The starting design is a nanobody that rests its CDR1 and CDR3 loops on the helices and strands of a Larkinella nucleotidyltransferase domain-containing protein. All structures and effects described here are unverified predictions from a model.

Target: MLHSSLQAKLPQLIALLKNHKVKRAYAFGSVCTDRFTTQSDIDLLIDFEISEPFDGYAENFWNLEEELQKLLNRSVDLVPQHTLRNPYFISSVNRTRIPLYE

Starting nanobody: QVQLQESGGGLVQAGGSLRLSCAASGHTFLIKVVGWFRQAPGKEREFVGAIFTRSGRTSYADSVKDRFTISRDNAKNTVYLEMNNLKPEDTAVYYCAARHYNLPDTASENWYDYWGQGTQVTVSS

In silico complex, binder last:
């Protein structure tokens, strides 16, 4: 179940992600569990609308991460789906992930 | 993609100091953690320490704590391993490794996707 602090911000979160070319997004990690604390990062798996990498990708990614941290008032760990290659990490993500939108 | 290259290895006397560099190229903005590992001849590769590139938070293996320091220069896309009070048992090939996610466990090599070629450190007695 998605932590209430993230749920409260969900409309703004989704709008911000869509404004930065994200076509699908998931939360994963502690924010999807009872282990989420005030010290926890928010972990997001994101899938961009167009092929990665694209022109302006670095700036788009950095701006999105910065804006998310401002919105959520904590560290955000943005993981693009195109970087998933490690089977241990993929398993970890799949155990907890919750769709934000698809 | 990300490419990593270590440098700064060499021969040093016991008690001496050495600084290793890990230079990153490619999509460096995606790097969230850089770890240092080492492998002595005939032994398994072991964790030395790690740095979270955004926060600067560090962690170290007990065997090197208080002797080794990891730092970063984000403008140069470079992470450093400063090794002080070196001992013969620190002799190894040192590798830097990187990954695109923060996950708490920095010590397991299985969580790192990109690896450098390694640089030899030899500490004479």
């Amino acid at each position: 179940m998605l932590h209430s602090s993230l749920q409260a911000k969900l409309p703004q979160l989704i709008a911000l992600l869509k404004n930065h070319k994200v076509k699908r997004a998931y939360a994963f990690g502690s924010v999807c569990t009872d282990r989420f604390t005030t010290q926890s990062d928010i972990d997001l798996l994101i899938d961009f609308e167009i092929s990665e990498p694209f022109d302006g990708y670095a700036e788009n990614f950095w701006n999105l991460e910065e804006e998310l941290q401002k919105l959520l008032n904590r560290s955000v760990d943005l993981v693009p789906q195109h970087t998933l290659r490690n089977p241990y990490f993929i398993s970890s993500v799949n155990r907890t992930r919750i769709p934000l939108y698809e | 993609q990300v490419q990593l290259q270590e440098s700064g290895g060499g021969l040093v006397q016991a008690g001496g100091s050495l600084r290793l560099s890990c230079a990153a190229s490619g999509h460096t903005f995606l790097i969230k953690v850089v770890g240092w590992f080492r492998q002595a001849p005939g032994k398994e590769r072991e964790f030395v320490g790690a740095i979270f590139t955004r926060s600067g938070r560090t962690s170290y293996a007990d065997s090197v704590k208080d002797r080794f320091t990891i730092s970063r220069d984000n403008a140069k896309n470079t992470v450093y391993l400063e090794m002080n009070n070196l001992k013969p048992e620190d002799t190894a090939v040192y590798y830097c490794a990187a990954r695109h996610y923060n996950l708490p466990d920095t010590a397991s090599e299985n969580w790192y996707d990109y690896w450098g070629q390694g640089t030899q450190v030899t500490v004479s007695s």

Numbering is sequential along each chain, without an antibody scheme. CDR1 packs against a hydrophobic patch around target Phe61, while binder Lys32 and CDR2's Arg54 meet acidic side chains. CDR3 stretches from target Asp41 to Tyr88 and Phe89. Each variant mutates the parent, the best nanobody so far.

## Variant 1

p.Tyr112Ser replaces a CDR3 ring that grazes target Asn86. The model suggests that it diminishes binding. No reliable pose emerges, and so marginal a contact does not explain the loss.

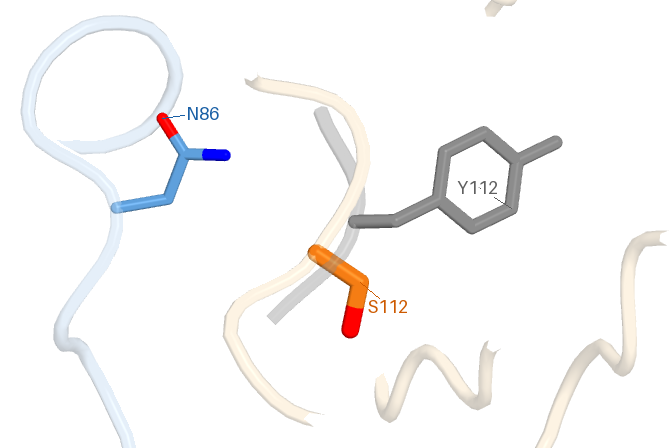
p.Tyr112Ser beside target Asn86, with the old side chain gray, the new one orange and target residues blue. Only one of the repeated predictions is pictured each time, with dashes for its possible hydrogen bonds; the discussion ignores those that don't recur across predictions.

## Variant 2

p.Leu30Lys + p.Arg54Tyr + p.Asn110Tyr + p.Asp113Glu alters contacts with target Phe61 and Pro80, Glu65, Asn86 and Tyr88, and Arg85 and Asn86, respectively. As modelled, this is a large loss for binding. The placement becomes uncertain. Charge on a hydrophobic patch and a forfeited salt bridge are plausible, unseparated causes.

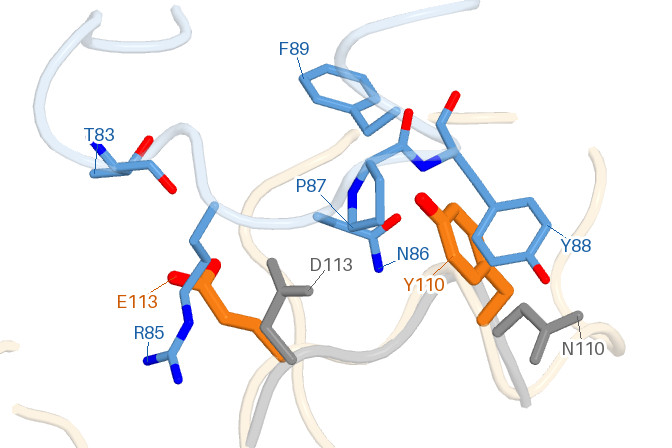
p.Asn110Tyr and p.Asp113Glu overlaid on the parent's pose, near target Arg85, Asn86 and Tyr88.

## Variant 3

p.His27Met + p.Phe29Asp + p.Leu103Ser + p.Asp113Ile changes residues lying on target Pro53, the Phe61 patch, Phe89, and Arg85 and Asn86, respectively. Relative to the parent, predicted binding deteriorates sharply. The model finds no convincing arrangement, perhaps because polar groups replace two hydrophobic contacts.

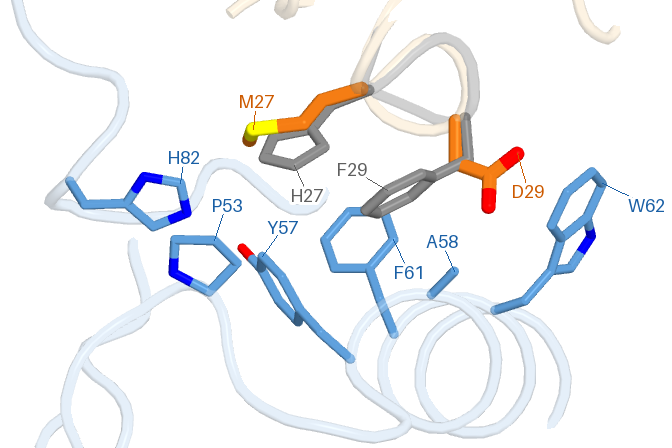
p.Phe29Asp and p.His27Met overlaid on the parent's pose, near target Pro53, Tyr57, Phe61 and Trp62.

## Variant 4

p.Leu30Ile reshapes a CDR1 side chain packed against target Phe61 and Pro80. The computed verdict is greatly reduced binding. The pose is no longer well defined. Isoleucine is equally large but branches nearer the backbone, so this site probably depends on shape as well as hydrophobicity.

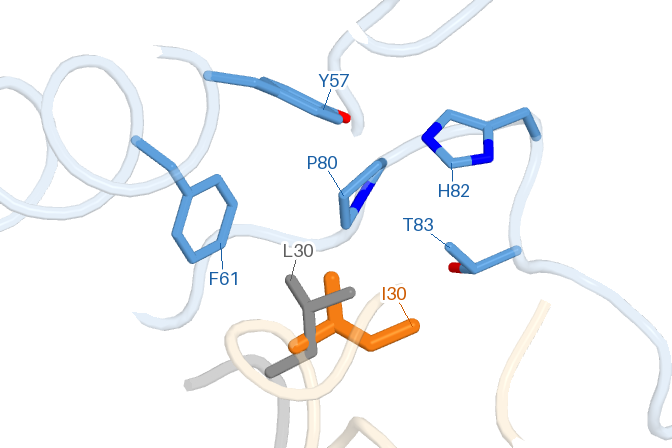
p.Leu30Ile beside target Phe61 and Pro80.

## Variant 5

In p.Lys32His + p.Asn102Tyr + p.Trp111Phe, the lysine pairs with target Glu65 and Asp77, the asparagine bonds to Asp41 and Asp77, and the tryptophan covers Tyr88, Phe89 and Ser92. According to the model, binding likely falls steeply. No dependable complex results. Shorter, mostly neutral histidine should replace lysine's salt bridges poorly, though any of the three could contribute.

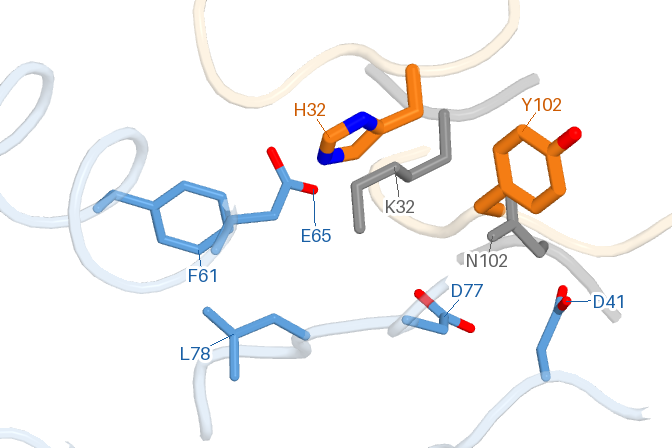
p.Asn102Tyr and p.Lys32His near target Asp41, Glu65 and Asp77.

## Variant 6

p.Tyr101Lys + p.Asn102Arg + p.Tyr114Asp alters CDR3 where it packs on target Phe89, bonds to Asp41 and Asp77, and brushes Arg85. In the prediction, this is a loss for binding. The docking is uncertain; losing two rings may contribute.

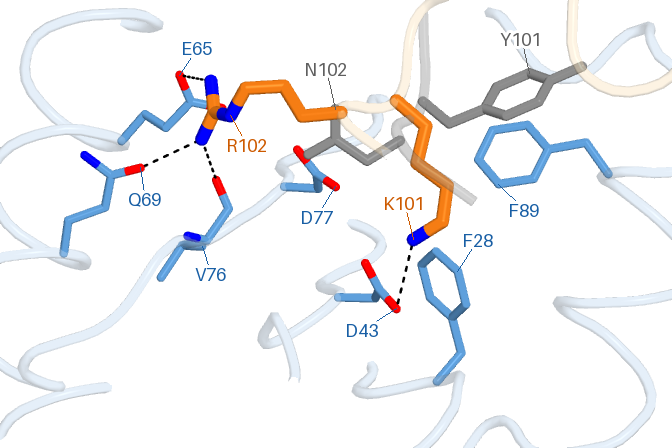
p.Asn102Arg and p.Tyr101Lys near target Asp43, Asp77 and Phe89.

## Variant 7

p.Phe29Tyr + p.Arg54Glu + p.Asn110Phe changes contacts with the target's Phe61 patch, Glu65, and Asn86 and Tyr88, respectively. Against the parent, modelled binding deteriorates severely. No trustworthy pose remains. Repulsion between binder Glu54 and target Glu65 is a reasonable but untested explanation.

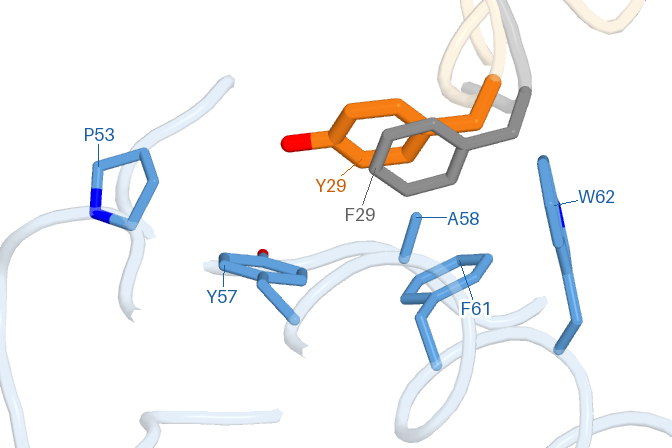
p.Phe29Tyr beside target Tyr57, Ala58, Phe61 and Trp62.

## Variant 8

p.Phe29Trp + p.Asn110Phe + p.Trp111Tyr substitutes aromatics at the target's Phe61 patch and along its Asn86–Ser92 stretch. The predicted verdict is essentially unchanged binding, and the parent stays.

Binder Trp29 loses target Trp62, which binder Arg54 now touches. Binder Tyr111 keeps target Tyr88 and Phe89 but loses Ser92, and binder Asn102 releases target Asp41. Binder Phe110 retains the hydrogen bond to target Asn86, as expected for a bond made through the backbone.

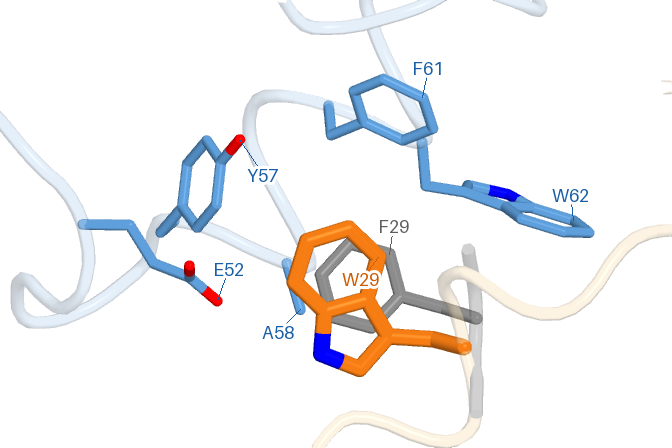
p.Phe29Trp beside target Tyr57, Phe61 and Trp62.

## Variant 9

p.Arg54Gly removes the CDR2 side chain that forms a salt bridge with target Glu65. The model indicates that binding likely weakens. The nanobody has no clear placement, suggesting that the charge pair matters, although glycine may also loosen the loop.

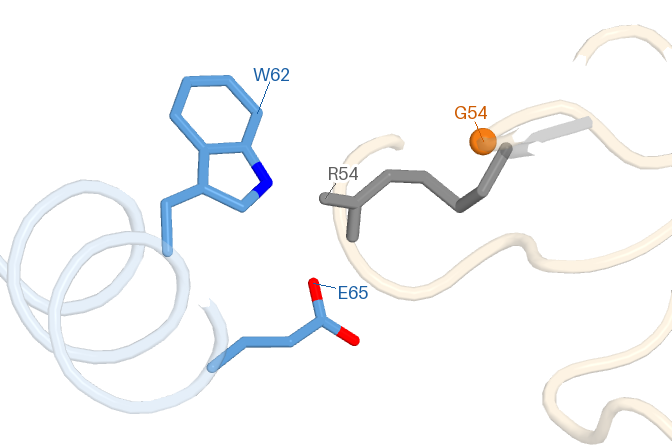
p.Arg54Gly near target Trp62 and Glu65.

## Variant 10

p.Trp111Gln replaces the ring covering target Tyr88, Phe89 and Ser92. As computed, it is a loss for binding. Glutamine only skims target Asn86, probably lacking the flat surface this aromatic patch favors. Binder Tyr114 gains a hydrogen bond to target Arg85, but binder Lys32 loses target Glu65, and binder Asn102 loses both hydrogen bonds.

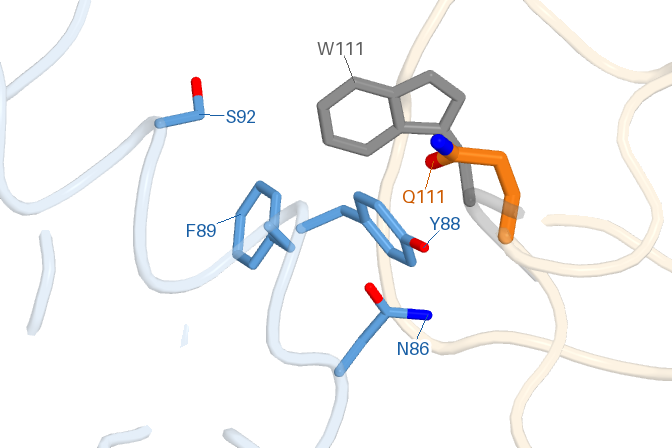
p.Trp111Gln near target Asn86, Tyr88 and Phe89.

## Variant 11

p.His100Phe changes a CDR3 ring resting on target Thr83. Relative to the parent, predicted binding improves, and this variant becomes the parent. The contact partner is the same; a less polar ring may suit threonine's methyl group and cost less to bury.

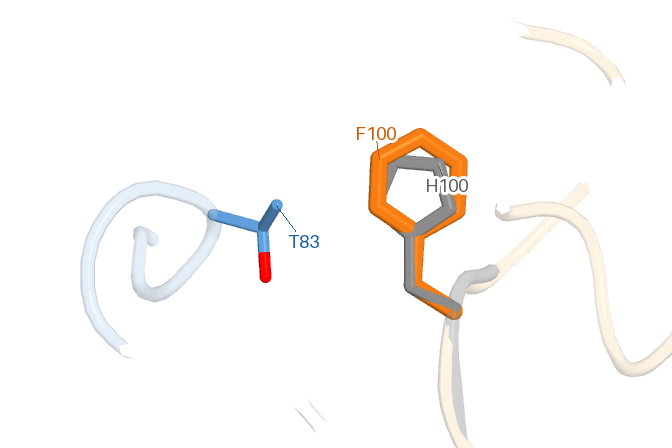
p.His100Phe beside target Thr83.

## Variant 12

p.Phe29Trp + p.Phe100Tyr + p.Asn110Ser + p.Trp111Leu alters contacts with the target's Phe61 patch, Thr83, and the Asn86–Phe89 stretch. The modelled verdict is reduced binding.

Binder Tyr100 and Ser110 keep their predecessors' contacts, while Trp29 again misses target Trp62. Binder Leu111 merely grazes target Asn86 and Tyr88, and packing on Arg85 disappears. The result is consistent with an aromatic preference at 111, without isolating it.

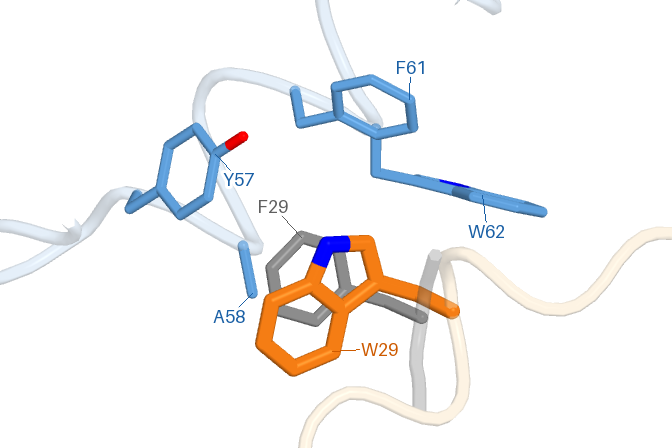
p.Phe29Trp against target Tyr57, Ala58, Phe61 and Trp62.

## Variant 13

p.Asn102Lys replaces a residue hydrogen-bonded to target Asp41 and, through its backbone, Asp77. The model suggests no real effect on binding, so it is not kept. Lysine retains Asp77, forms a salt bridge with Asp41 and bonds to target Ser75. The cost of desolvating and ordering it may offset these gains.

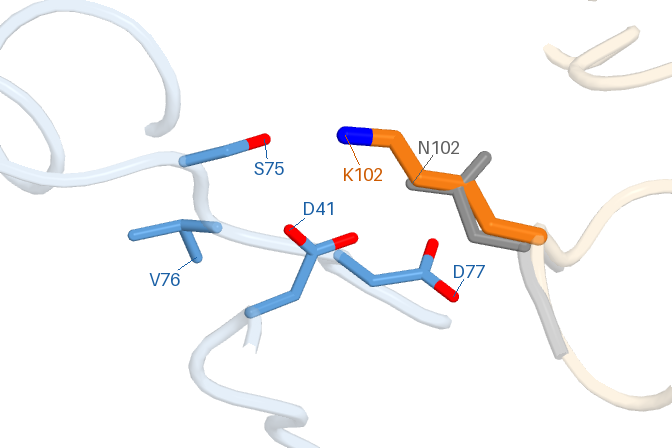
p.Asn102Lys beside target Asp41, Ser75 and Asp77.

## Variant 14

p.Tyr114Ala truncates a residue that, in this parent, packs against and hydrogen-bonds to target Arg85. As modelled, it is a major loss for binding. Alanine makes no stable contact, and two other links vanish: binder Asp113 to target Asn86, and binder Lys32 to target Glu65. The ring may therefore also brace CDR3.

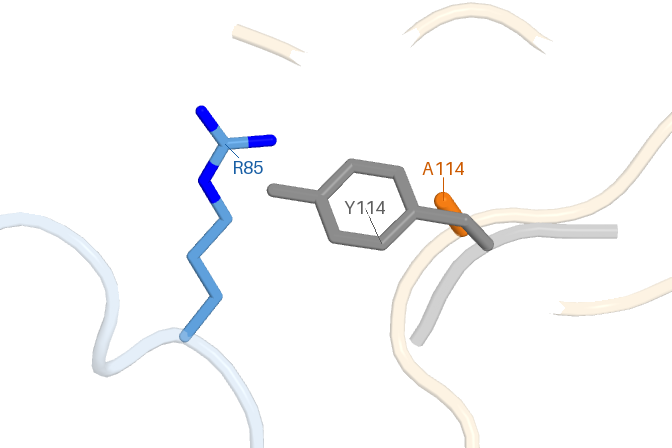
p.Tyr114Ala near target Arg85.

## Variant 15

p.Phe29Leu + p.Leu30Ile + p.Phe100Met changes the packing on the target's Phe61 patch, Pro80 and Thr83. Compared with the parent, computed binding deteriorates greatly. No credible pose is found. p.Leu30Ile was damaging alone and could suffice here.

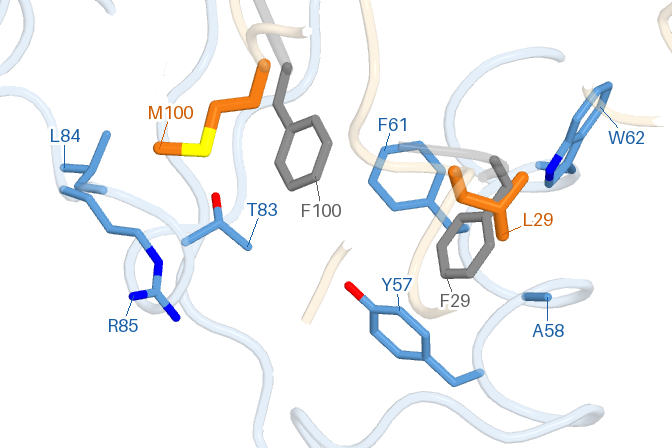
p.Phe29Leu and p.Phe100Met near target Phe61, Trp62 and Thr83.

## Variant 16

In p.Ser55Thr + p.Tyr101Trp + p.Asn102Lys + p.Thr106Val, the tyrosine lies on target Phe89, the asparagine meets Asp41 and Asp77, and the others make no lasting contact. The predicted verdict is improved binding, and all four are carried forward.

Binder Trp101 spans target Asn86 and Phe89, and binder Lys102 repeats its earlier contacts. Binder Thr55 and Val106 remain clear of the target, while Lys32 loses target Glu65. Since p.Asn102Lys alone was neutral, the broader ring may help, but its share is unresolved.

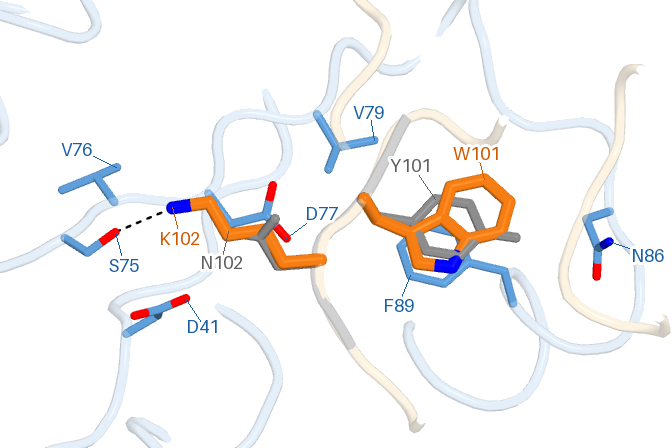
p.Asn102Lys and p.Tyr101Trp beside target Asp41, Asp77, Asn86 and Phe89.

## Variant 17

p.Leu103Ile + p.Pro104Asp + p.Ala107Ser changes a leucine now barely reaching target Asp77 and Phe89, and two residues without steady contacts. According to the model, it likely enhances binding, making this the parent.

Binder Ile103 packs on target Phe28 and Phe89, binder Asp104 hydrogen-bonds to target Ser92, and binder Ser107 stays free. Binder His27 and Trp111 regain target Pro53 and Ser92, respectively, while binder Tyr114 stops packing on target Arg85. Together, the mutations may seat CDR3 more closely.

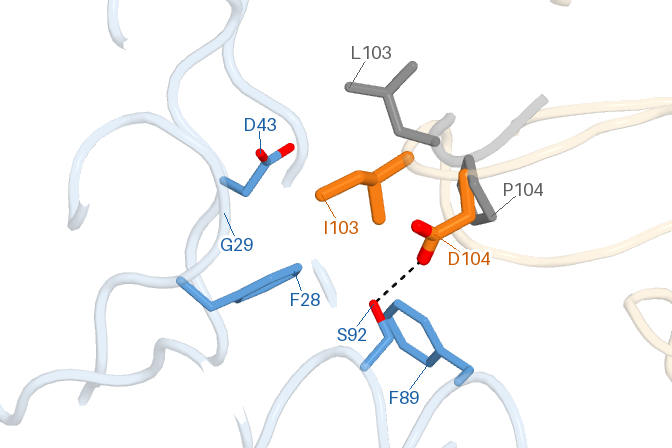
p.Leu103Ile and p.Pro104Asp beside target Phe28, Phe89 and Ser92.

## Variant 18

p.Phe100Leu + p.Trp101Tyr + p.Lys102Asn + p.Asp104Arg alters residues engaging target Thr83, Asn86 and Phe89, the Asp41 region, and Ser92, respectively. In the prediction, this is a large loss for binding.

Binder Leu100 and Tyr101 keep the same partners, but Asn102 only brushes target Asp41 and Asp77. Neither binder Arg104 nor Trp111 holds target Ser92. Lost polar anchors and smaller packing surfaces may both contribute.

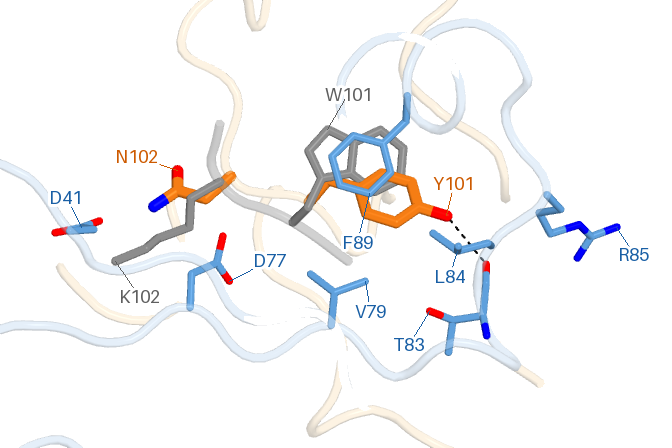
p.Trp101Tyr and p.Lys102Asn near target Asp41, Asp77 and Phe89.

## Variant 19

p.Leu30Ile + p.Phe100Met + p.Asp113Ser changes contacts with target Phe61 and Pro80, Thr83, and Arg85 and Asn86, respectively. Relative to the parent, predicted binding deteriorates sharply. The pose is again unresolved, as in every variant carrying p.Leu30Ile, so the other mutations cannot be judged.

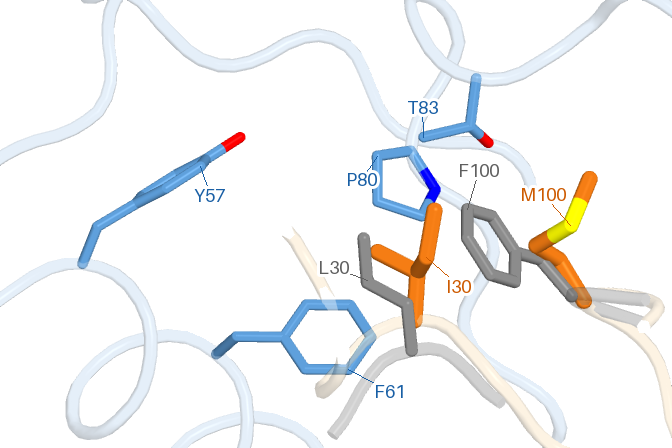
p.Leu30Ile and p.Phe100Met near target Phe61, Pro80 and Thr83.

## The final design

Variant 17 is the best overall, with a confidently modelled interface and far better predicted binding than the start. It carries p.Ser55Thr + p.His100Phe + p.Tyr101Trp + p.Asn102Lys + p.Leu103Ile + p.Pro104Asp + p.Thr106Val + p.Ala107Ser.

Final nanobody: QVQLQESGGGLVQAGGSLRLSCAASGHTFLIKVVGWFRQAPGKEREFVGAIFTRTGRTSYADSVKDRFTISRDNAKNTVYLEMNNLKPEDTAVYYCAARFWKIDDVSSENWYDYWGQGTQVTVSS

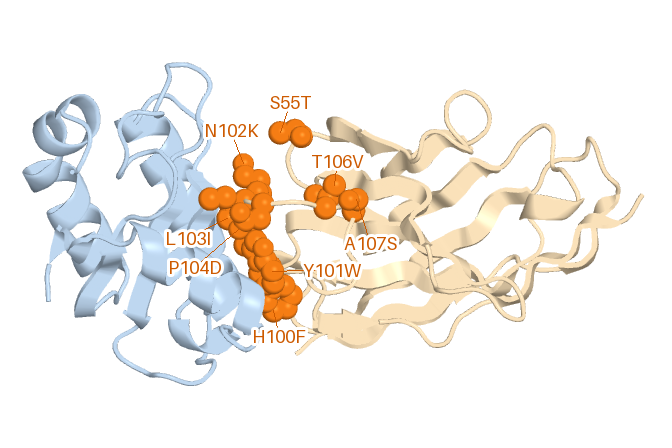
The final complex, with the target pale blue, the binder pale orange and side chains that differ from the start as orange spheres.

The predictions favor hydrophobic cover for two target regions. The Phe61 patch takes an aromatic at binder position 29 and leucine at 30. The surface from target Thr83 to Ser92 takes phenylalanine at binder 100, the only gain isolated by a single mutation, and rings at 101 and 111. Binder Ile103 links target Phe89 and Phe28.

They also favor positive charges opposite the target's acids: binder Lys32 at Asp77, Arg54 at Glu65 and, in the final combination, Lys102 at Asp41. Binder Asp104 and Asp113 supply hydrogen bonds to target Ser92 and Asn86, while binder position 110 bonds through its backbone and appears more permissive.

The changes to avoid, on these predictions, are isoleucine at binder position 30, loss of Arg54, a nonaromatic residue at 111, and truncation of Tyr112 or Tyr114, which seem to matter more than their contacts suggest.